# Design review: a minibinder for tubulin-specific chaperone A

The target was tubulin-specific chaperone A from Orbiliaceae, or possibly one domain of it.

Target sequence: MPPPSPLKIRTSSVTRLIKEEQSYHKELASQKARLQRMEDNNEDVYEIKQQKKVVVDTEQMIPAVQQKLELAVEALELQLELIEEETDEKKAAVLAVEEAKKIYEGQPSSVGNSLFTEAA

The site was a mostly helical surface, with a proline-rich stretch near the N-terminus and a mixture of charged, polar and hydrophobic side chains beyond it. The binder was a 66-residue minibinder that met this surface with two helices.

Starting binder sequence: SMTEEEMETVRQIIKLIMEGIEKGKEIRAHPEKITPAERLFYIDHADALEELLVKVVEILEKAEAQ

Co-folded model of the target and the binder:
């Protein structure tokens, strides 16, 4: 069985990281809802403290994964520049790049950037 | 240029890397069994293995083209 091409490997890296980023967002929402419920019910102080730590840890993973996604896209784009033939693999790679950019280019900075959104 | 023995060694390395990638995928499929930090470690590990795989595949492709 021949190994996958470099293009296919790099495309898979991007799609994997997209899924991980989406999964962290879903996990974070679930963890925050659990924390709120625990606080509303005055659950054990130890358990609330542990859940707060899980929320904070998960929050920190999202920008880390987004940074990894951005690097993976840069590597994939360089690979794409080497390929002139329009193949199904190339089409898949281009779609993966487009999907990924919506994730990290659509994430505003911690400081609002409303000054530049819908400027008119 | 690479000998046939060296190329066969590279093919074995590729197979091991691909097995490692699949093992990491299996672990990450069950995120409830690991901490957020452990999950990031397996993401980092997958990134490293996939980068290594690209490099080793490119080495083999160049050797086979000669």
């Amino acid at each position: 069985m021949p190994p996958p091409s470099p293009l296919k490997i790099r495309t898979s890296s991007v799609t994997r990281l997209i899924k991980e980023e989406q999964s962290y967002h879903k996990e974070l929402a679930s963890q925050k809802a659990r924390l709120q419920r625990m606080e509303d019910n005055n659950e054990d102080v130890y358990e609330i403290k542990q859940q707060k730590k899980v929320v904070v840890d998960t929050e920190q993973m999202i920008p880390a994964v987004q940074q990894k996604l951005e690097l993976a896209v840069e590597a994939l784009e360089l690979q794409l520049e080497l390929i002139e033939e329009e193949t199904d693999e190339k089409k898949a790679a281009v779609l993966a790049v487009e999907e990924a950019k919506k994730i990290y280019e659509g994430q505003p900075s911690s400081v609002g950037n409303s000054l530049f959104t819908e400027a008119a | 240029s690479m000998t046939e023995e060296e190329m066969e060694t590279v093919r074995q390395i590729i197979k091991l890397i691909m097995e490692g990638i699949e093992k990491g995928k299996e672990i990450r499929a069950h995120p409830e069994k690991i901490t957020p930090a452990e999950r990031l470690f397996y993401i980092d590990h997958a990134d490293a293995l996939e980068e290594l795989l690209v490099k080793v595949v490119e080495i083999l492709e160049k050797a086979e083209a000669q």

All structures and binding effects were computed, not measured. Each step made one or two substitutions in the template, meaning the best binder up to that point, and was judged against it.

## Step 1: D47S/E50R

On binder helix 2, D47 and E50 both formed salt bridges with target R16, and E50 also packed against and hydrogen-bonded to target S13. The variant was predicted to be a far weaker binder than the template and was dropped. It could not be placed reliably on the target. Removing two acids and adding a positive charge beside R16 probably turned attraction into repulsion, though the two effects were not separated.

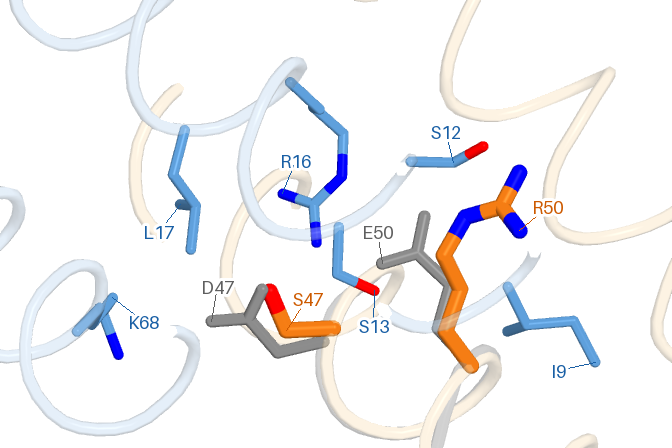
D47S/E50R laid onto the template's pose near target S13 and R16, with old side chains gray, new ones orange and target residues blue. Throughout, dashed lines are the polar contacts of just the one model drawn; some don't hold up in repeat predictions, and the text doesn't count them.

## Step 2: A46K

Binder A46, on helix 2, rested against target R16. The modelled interaction suffered badly with lysine there, and the template was kept. No trustworthy pose emerged, but a long, positive side chain would plausibly both crowd and repel the arginine.

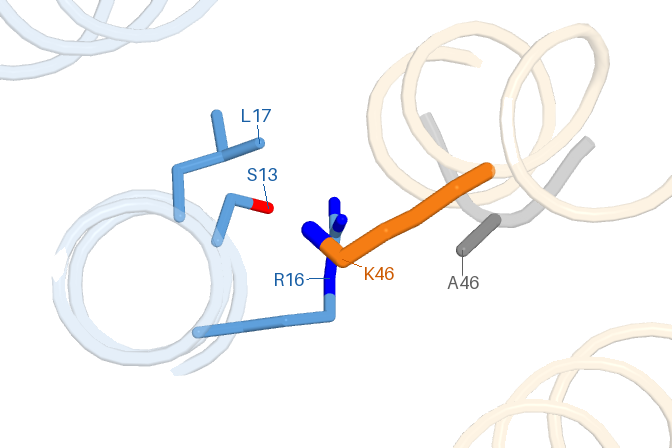
A46K laid onto the template's pose, with target S13, R16 and L17.

## Step 3: E50P

This substitution changed only binder E50, the partner of target S13 and R16. Proline was predicted to be highly detrimental to binding and was not retained. The binding geometry was left uncertain. Proline both removes the charge and tends to break helices, so either could have been responsible.

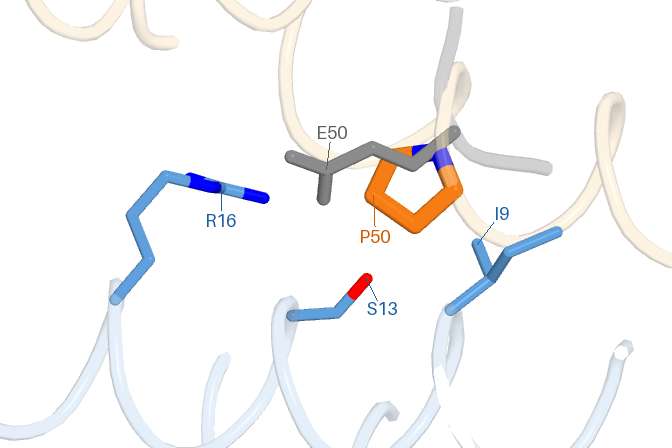
E50P laid onto the template's pose, with target I9, S13 and R16.

## Step 4: R28K

Binder R28, on helix 1, formed a salt bridge with target E20 while lying close to the positive target R16. In the predictions, R28K performed far worse than the template and was discarded. There was no dependable pose to inspect, and since lysine is also positive, charge alone did not explain the result.

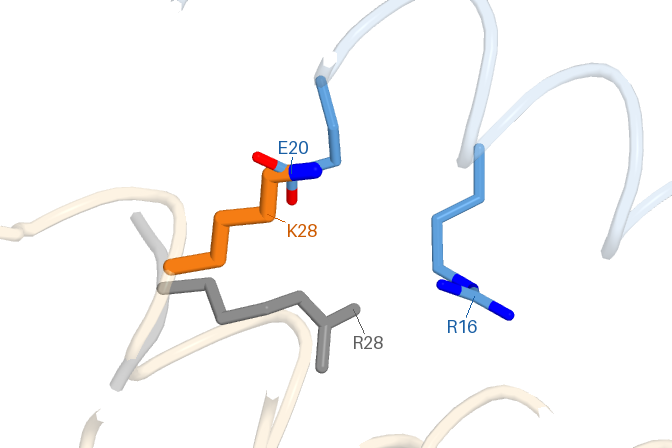
R28K laid onto the template's pose, with target R16 and E20.

## Step 5: R28E

The same binder arginine, near target R16 and E20, was replaced by an acid. The result was a predicted gain in affinity, and R28E entered the template. E28 packed against E20 despite their like charges, and the backbones of binder P36 and L40 gained hydrogen bonds to target Y24. These bonds, with relief of the repulsion from R16, may have outweighed the lost salt bridge.

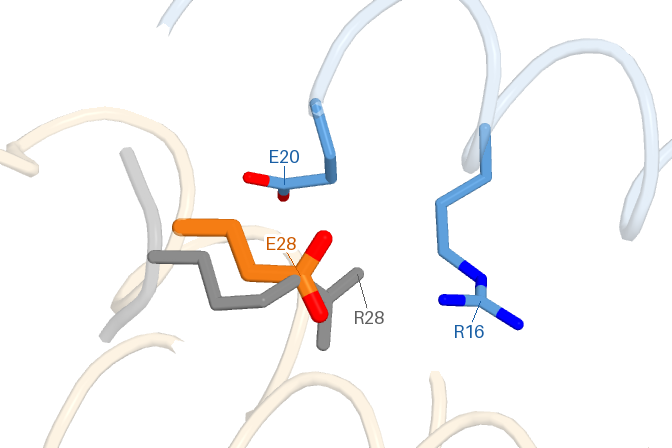
R28E beside target R16 and E20.

## Step 6: E51Q

Binder E51, on helix 2, formed a salt bridge with target R10. E51Q was computed to be a weaker binder, so glutamate stayed. Q51 held no lasting contact with the target. Binder E58 paired with R10 instead, binder L40 shifted from target K68 to A64, and binder D47 lost its bridge to target R16. The replacement pairing apparently did not make up for those lost.

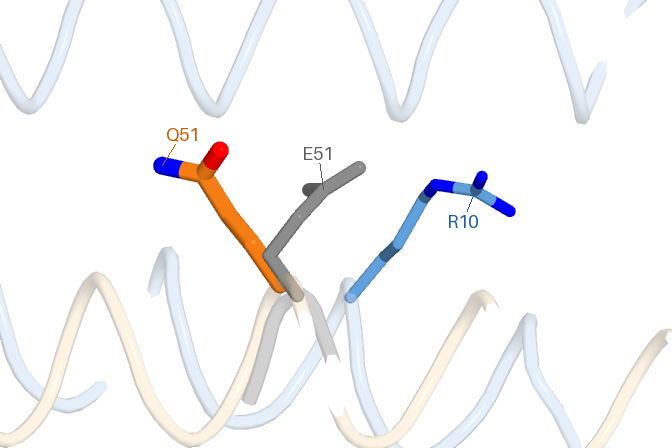
E51Q beside target R10.

## Step 7: E50Q

Binder E50, which engaged target S13 and R16, became an amide of similar shape. The predicted interaction suffered greatly, and the template stood. Q50 kept both the packing and the hydrogen bond with S13 but lost the salt bridge to R16. This pointed to the charge at position 50 as the important feature, for which a new bridge from binder E28 to R16 seemed a poor replacement.

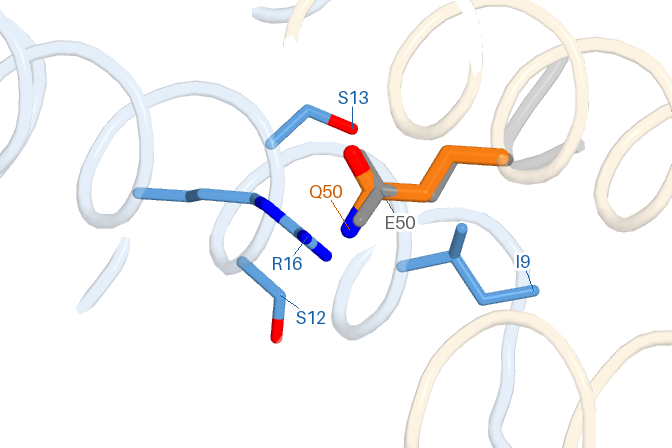
E50Q with target I9, S12, S13 and R16.

## Step 8: M18Q

Binder M18, on helix 1, packed against P4 in the target's N-terminal loop. M18Q was predicted to be roughly neutral for binding and was not carried forward. Glutamine only grazed P4, suggesting that close packing there contributed little.

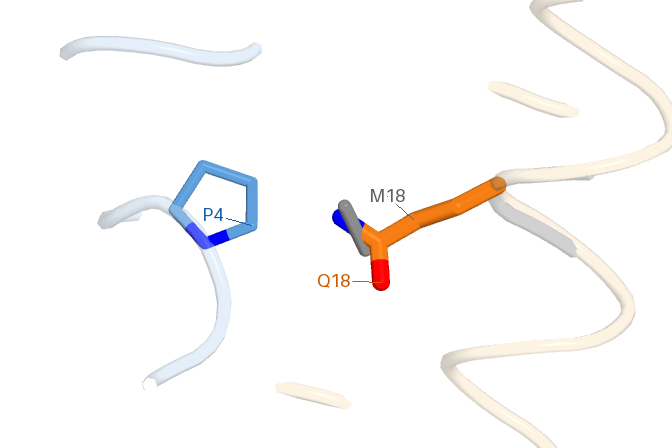
M18Q beside target P4.

## Step 9: E50G

This substitution removed the binder side chain that reached target S13 and R16. The modelled variant performed far worse than the template and was set aside. G50 merely brushed target I9, binder A46 came away from R16, and binder L40 lost its backbone hydrogen bond to target Y24. The missing carboxylate was the likely cause, perhaps compounded by a more flexible helix.

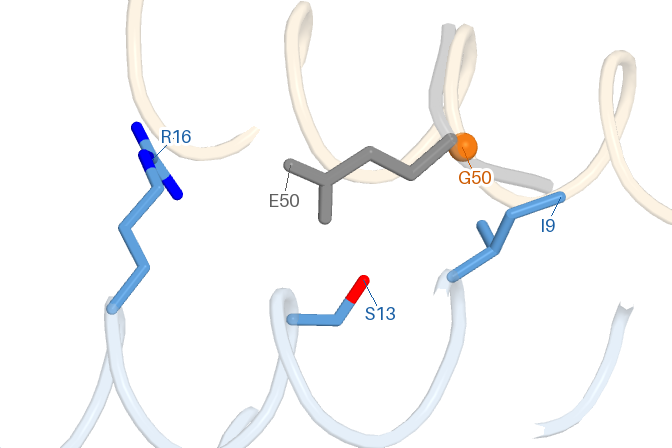
E50G with target I9, S13 and R16.

## Step 10: E28T/D44S

Binder E28 lay against the like-charged target E20, while D44, on binder helix 2, formed a salt bridge with target K68. The pair gave a computed gain in affinity, and both substitutions joined the template. T28 hydrogen-bonded to E20 and S44 to K68. Binder K25, P36 and L40 also gained packing against target R16, D57 and A64, respectively. Trading repulsion for a hydrogen bond at E20 was a plausible benefit, but neither substitution could be credited alone.

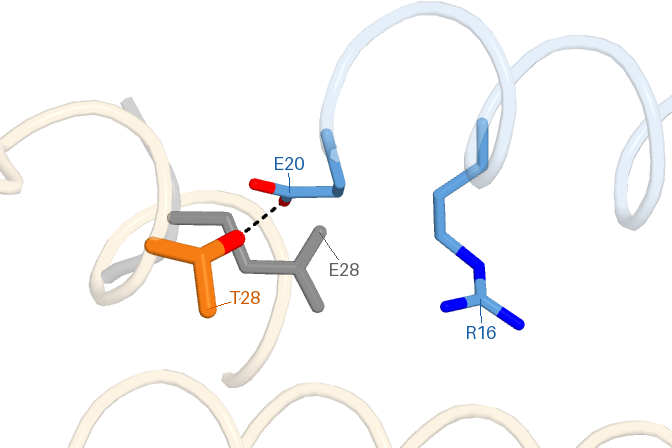
E28T beside target R16 and E20.

## Step 11: E61Q

Binder E61, near the end of helix 2, packed against target P6. E61Q was predicted to be about as effective a binder as the template, which was left unchanged. Q61 made only faint contact with target S5 and P6, so neither charge nor close packing appeared important at this edge.

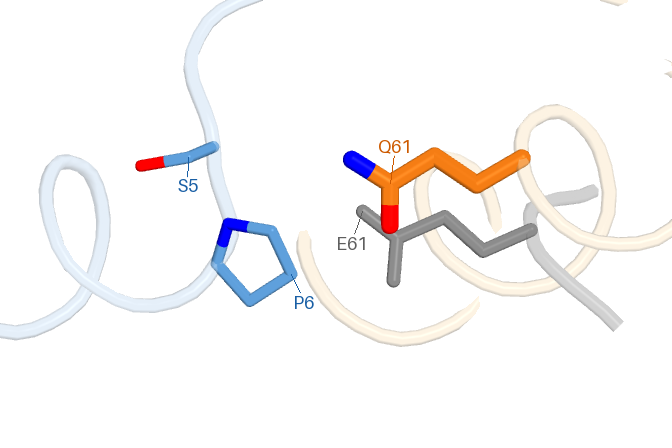
E61Q beside target S5 and P6.

## Step 12: E50L

A hydrophobic residue replaced binder E50 opposite target S13 and R16. The computed interaction suffered severely, and glutamate was retained. L50 packed against target I9 and S13 with neither the hydrogen bond nor the salt bridge. Binder V57 gained contact with target P3, while binder A46 lost contact with R16. Because leucine suits helices, the missing polar interactions were a likelier cause than a disturbed backbone.

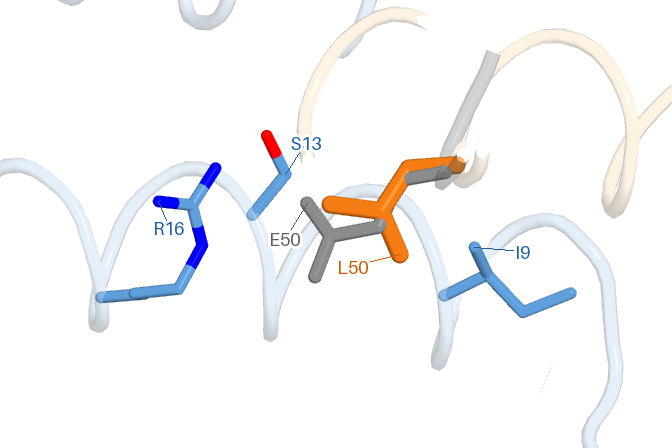
E50L with target I9, S13 and R16.

## Step 13: I14V/I43V

I14, on binder helix 1, touched target P3, and I43, on binder helix 2, lay against target E20 and Y24. Shortening both was predicted to be about neutral for binding, and neither substitution was kept. V14 scarcely reached P3. V43 left Y24 but stayed against E20 and made a backbone hydrogen bond to target R16, while binder T28 gained packing on E20. Small losses and gains may have cancelled.

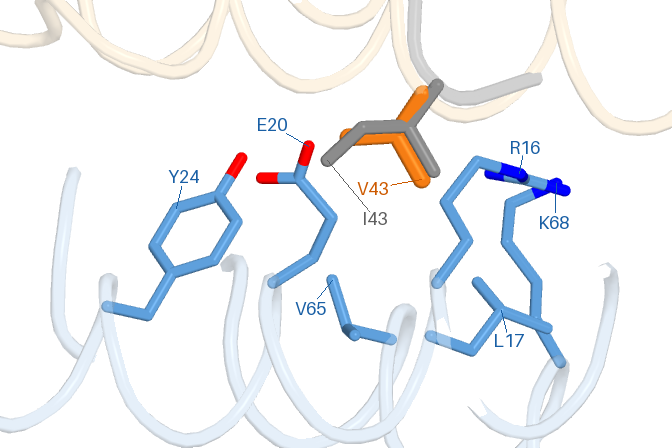
I43V among target R16, L17, E20, Y24, V65 and K68.

## Step 14: S44N

Binder S44 hydrogen-bonded to target K68. The S44N variant was predicted to perform worse than the template, so serine remained. N44 preserved the bond and binder I43 gained contact with K68, but binder L40 lost both its backbone hydrogen bond to target Y24 and its packing against target A64. The larger side chain may have shifted how this part of the helix sat.

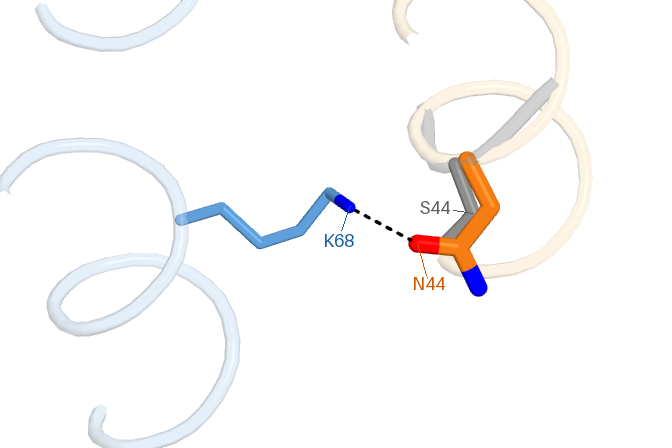
S44N beside target K68.

## Step 15: R39G

Binder R39, on helix 2, formed a salt bridge with target E20, hydrogen-bonded to target S23 and packed against target Y24. R39G brought a predicted gain in affinity and became the template. G39 only skimmed target Y24 and M61. Binder P36 and L40 lost their backbone hydrogen bonds to Y24, and P36 left target T58. In exchange, binder loop residue P31 settled against S23 and Y24, and binder T28 packed against E20. Removing the bulky arginine may have let the loop fit more closely.

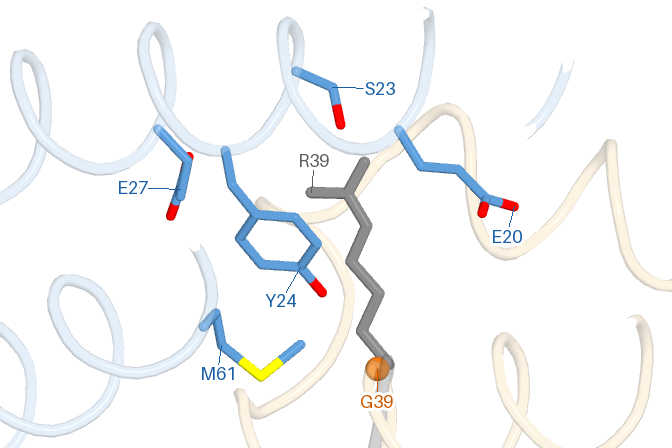
R39G with target E20, S23, Y24, E27 and M61.

## Step 16: L53F

Binder L53, on helix 2, packed against target I9. L53F was modelled as a weaker binder and was not adopted. F53 kept that contact and also reached target P3 and P4, but binder V57 lost I9 and binder E61 lost target P6. The ring probably made its contacts at its neighbours' expense.

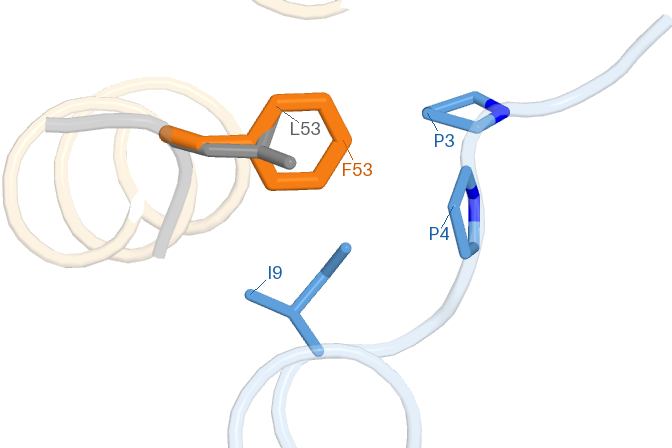
L53F with target P3, P4 and I9.

## The final design and what the target wants

The best design was the template from step 15. It carried R28T/R39G/D44S relative to the start, ranked far above it in the predictions, and had a confidently modelled interface.

Final binder sequence: SMTEEEMETVRQIIKLIMEGIEKGKEITAHPEKITPAEGLFYISHADALEELLVKVVEILEKAEAQ

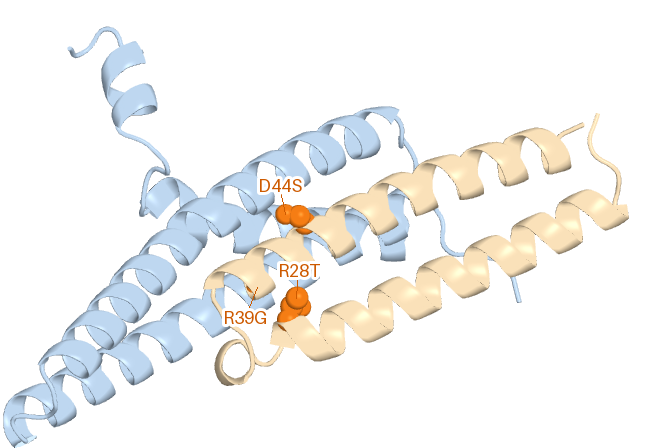
The whole final complex, with the target pale blue, the binder pale orange and the side chains that differ from the start as orange spheres.

Above all, the predictions favored an acidic face on binder helix 2, with E50 engaging target S13 and R16, and E51 paired with target R10. Every replacement of E50 fared far worse, even the similarly shaped glutamine. Binder D47 bridged to target R16 and K68, though it was never changed alone. Nearby, the binder did better with alanine than lysine at 46, and with leucine than phenylalanine at 53, against target I9.

Toward target E20, Y24 and K68, the predictions favored small, uncharged binder residues: glycine at 39, and the hydrogen-bonding T28 and S44, introduced as a pair. Binder positions 18 and 61 tolerated glutamine, and 14 and 43 together tolerated valine. The predictions argued against removing the charge at binder position 50 or 51, placing lysine at 28 or 46 near target R16, and using the larger asparagine at 44 or phenylalanine at 53.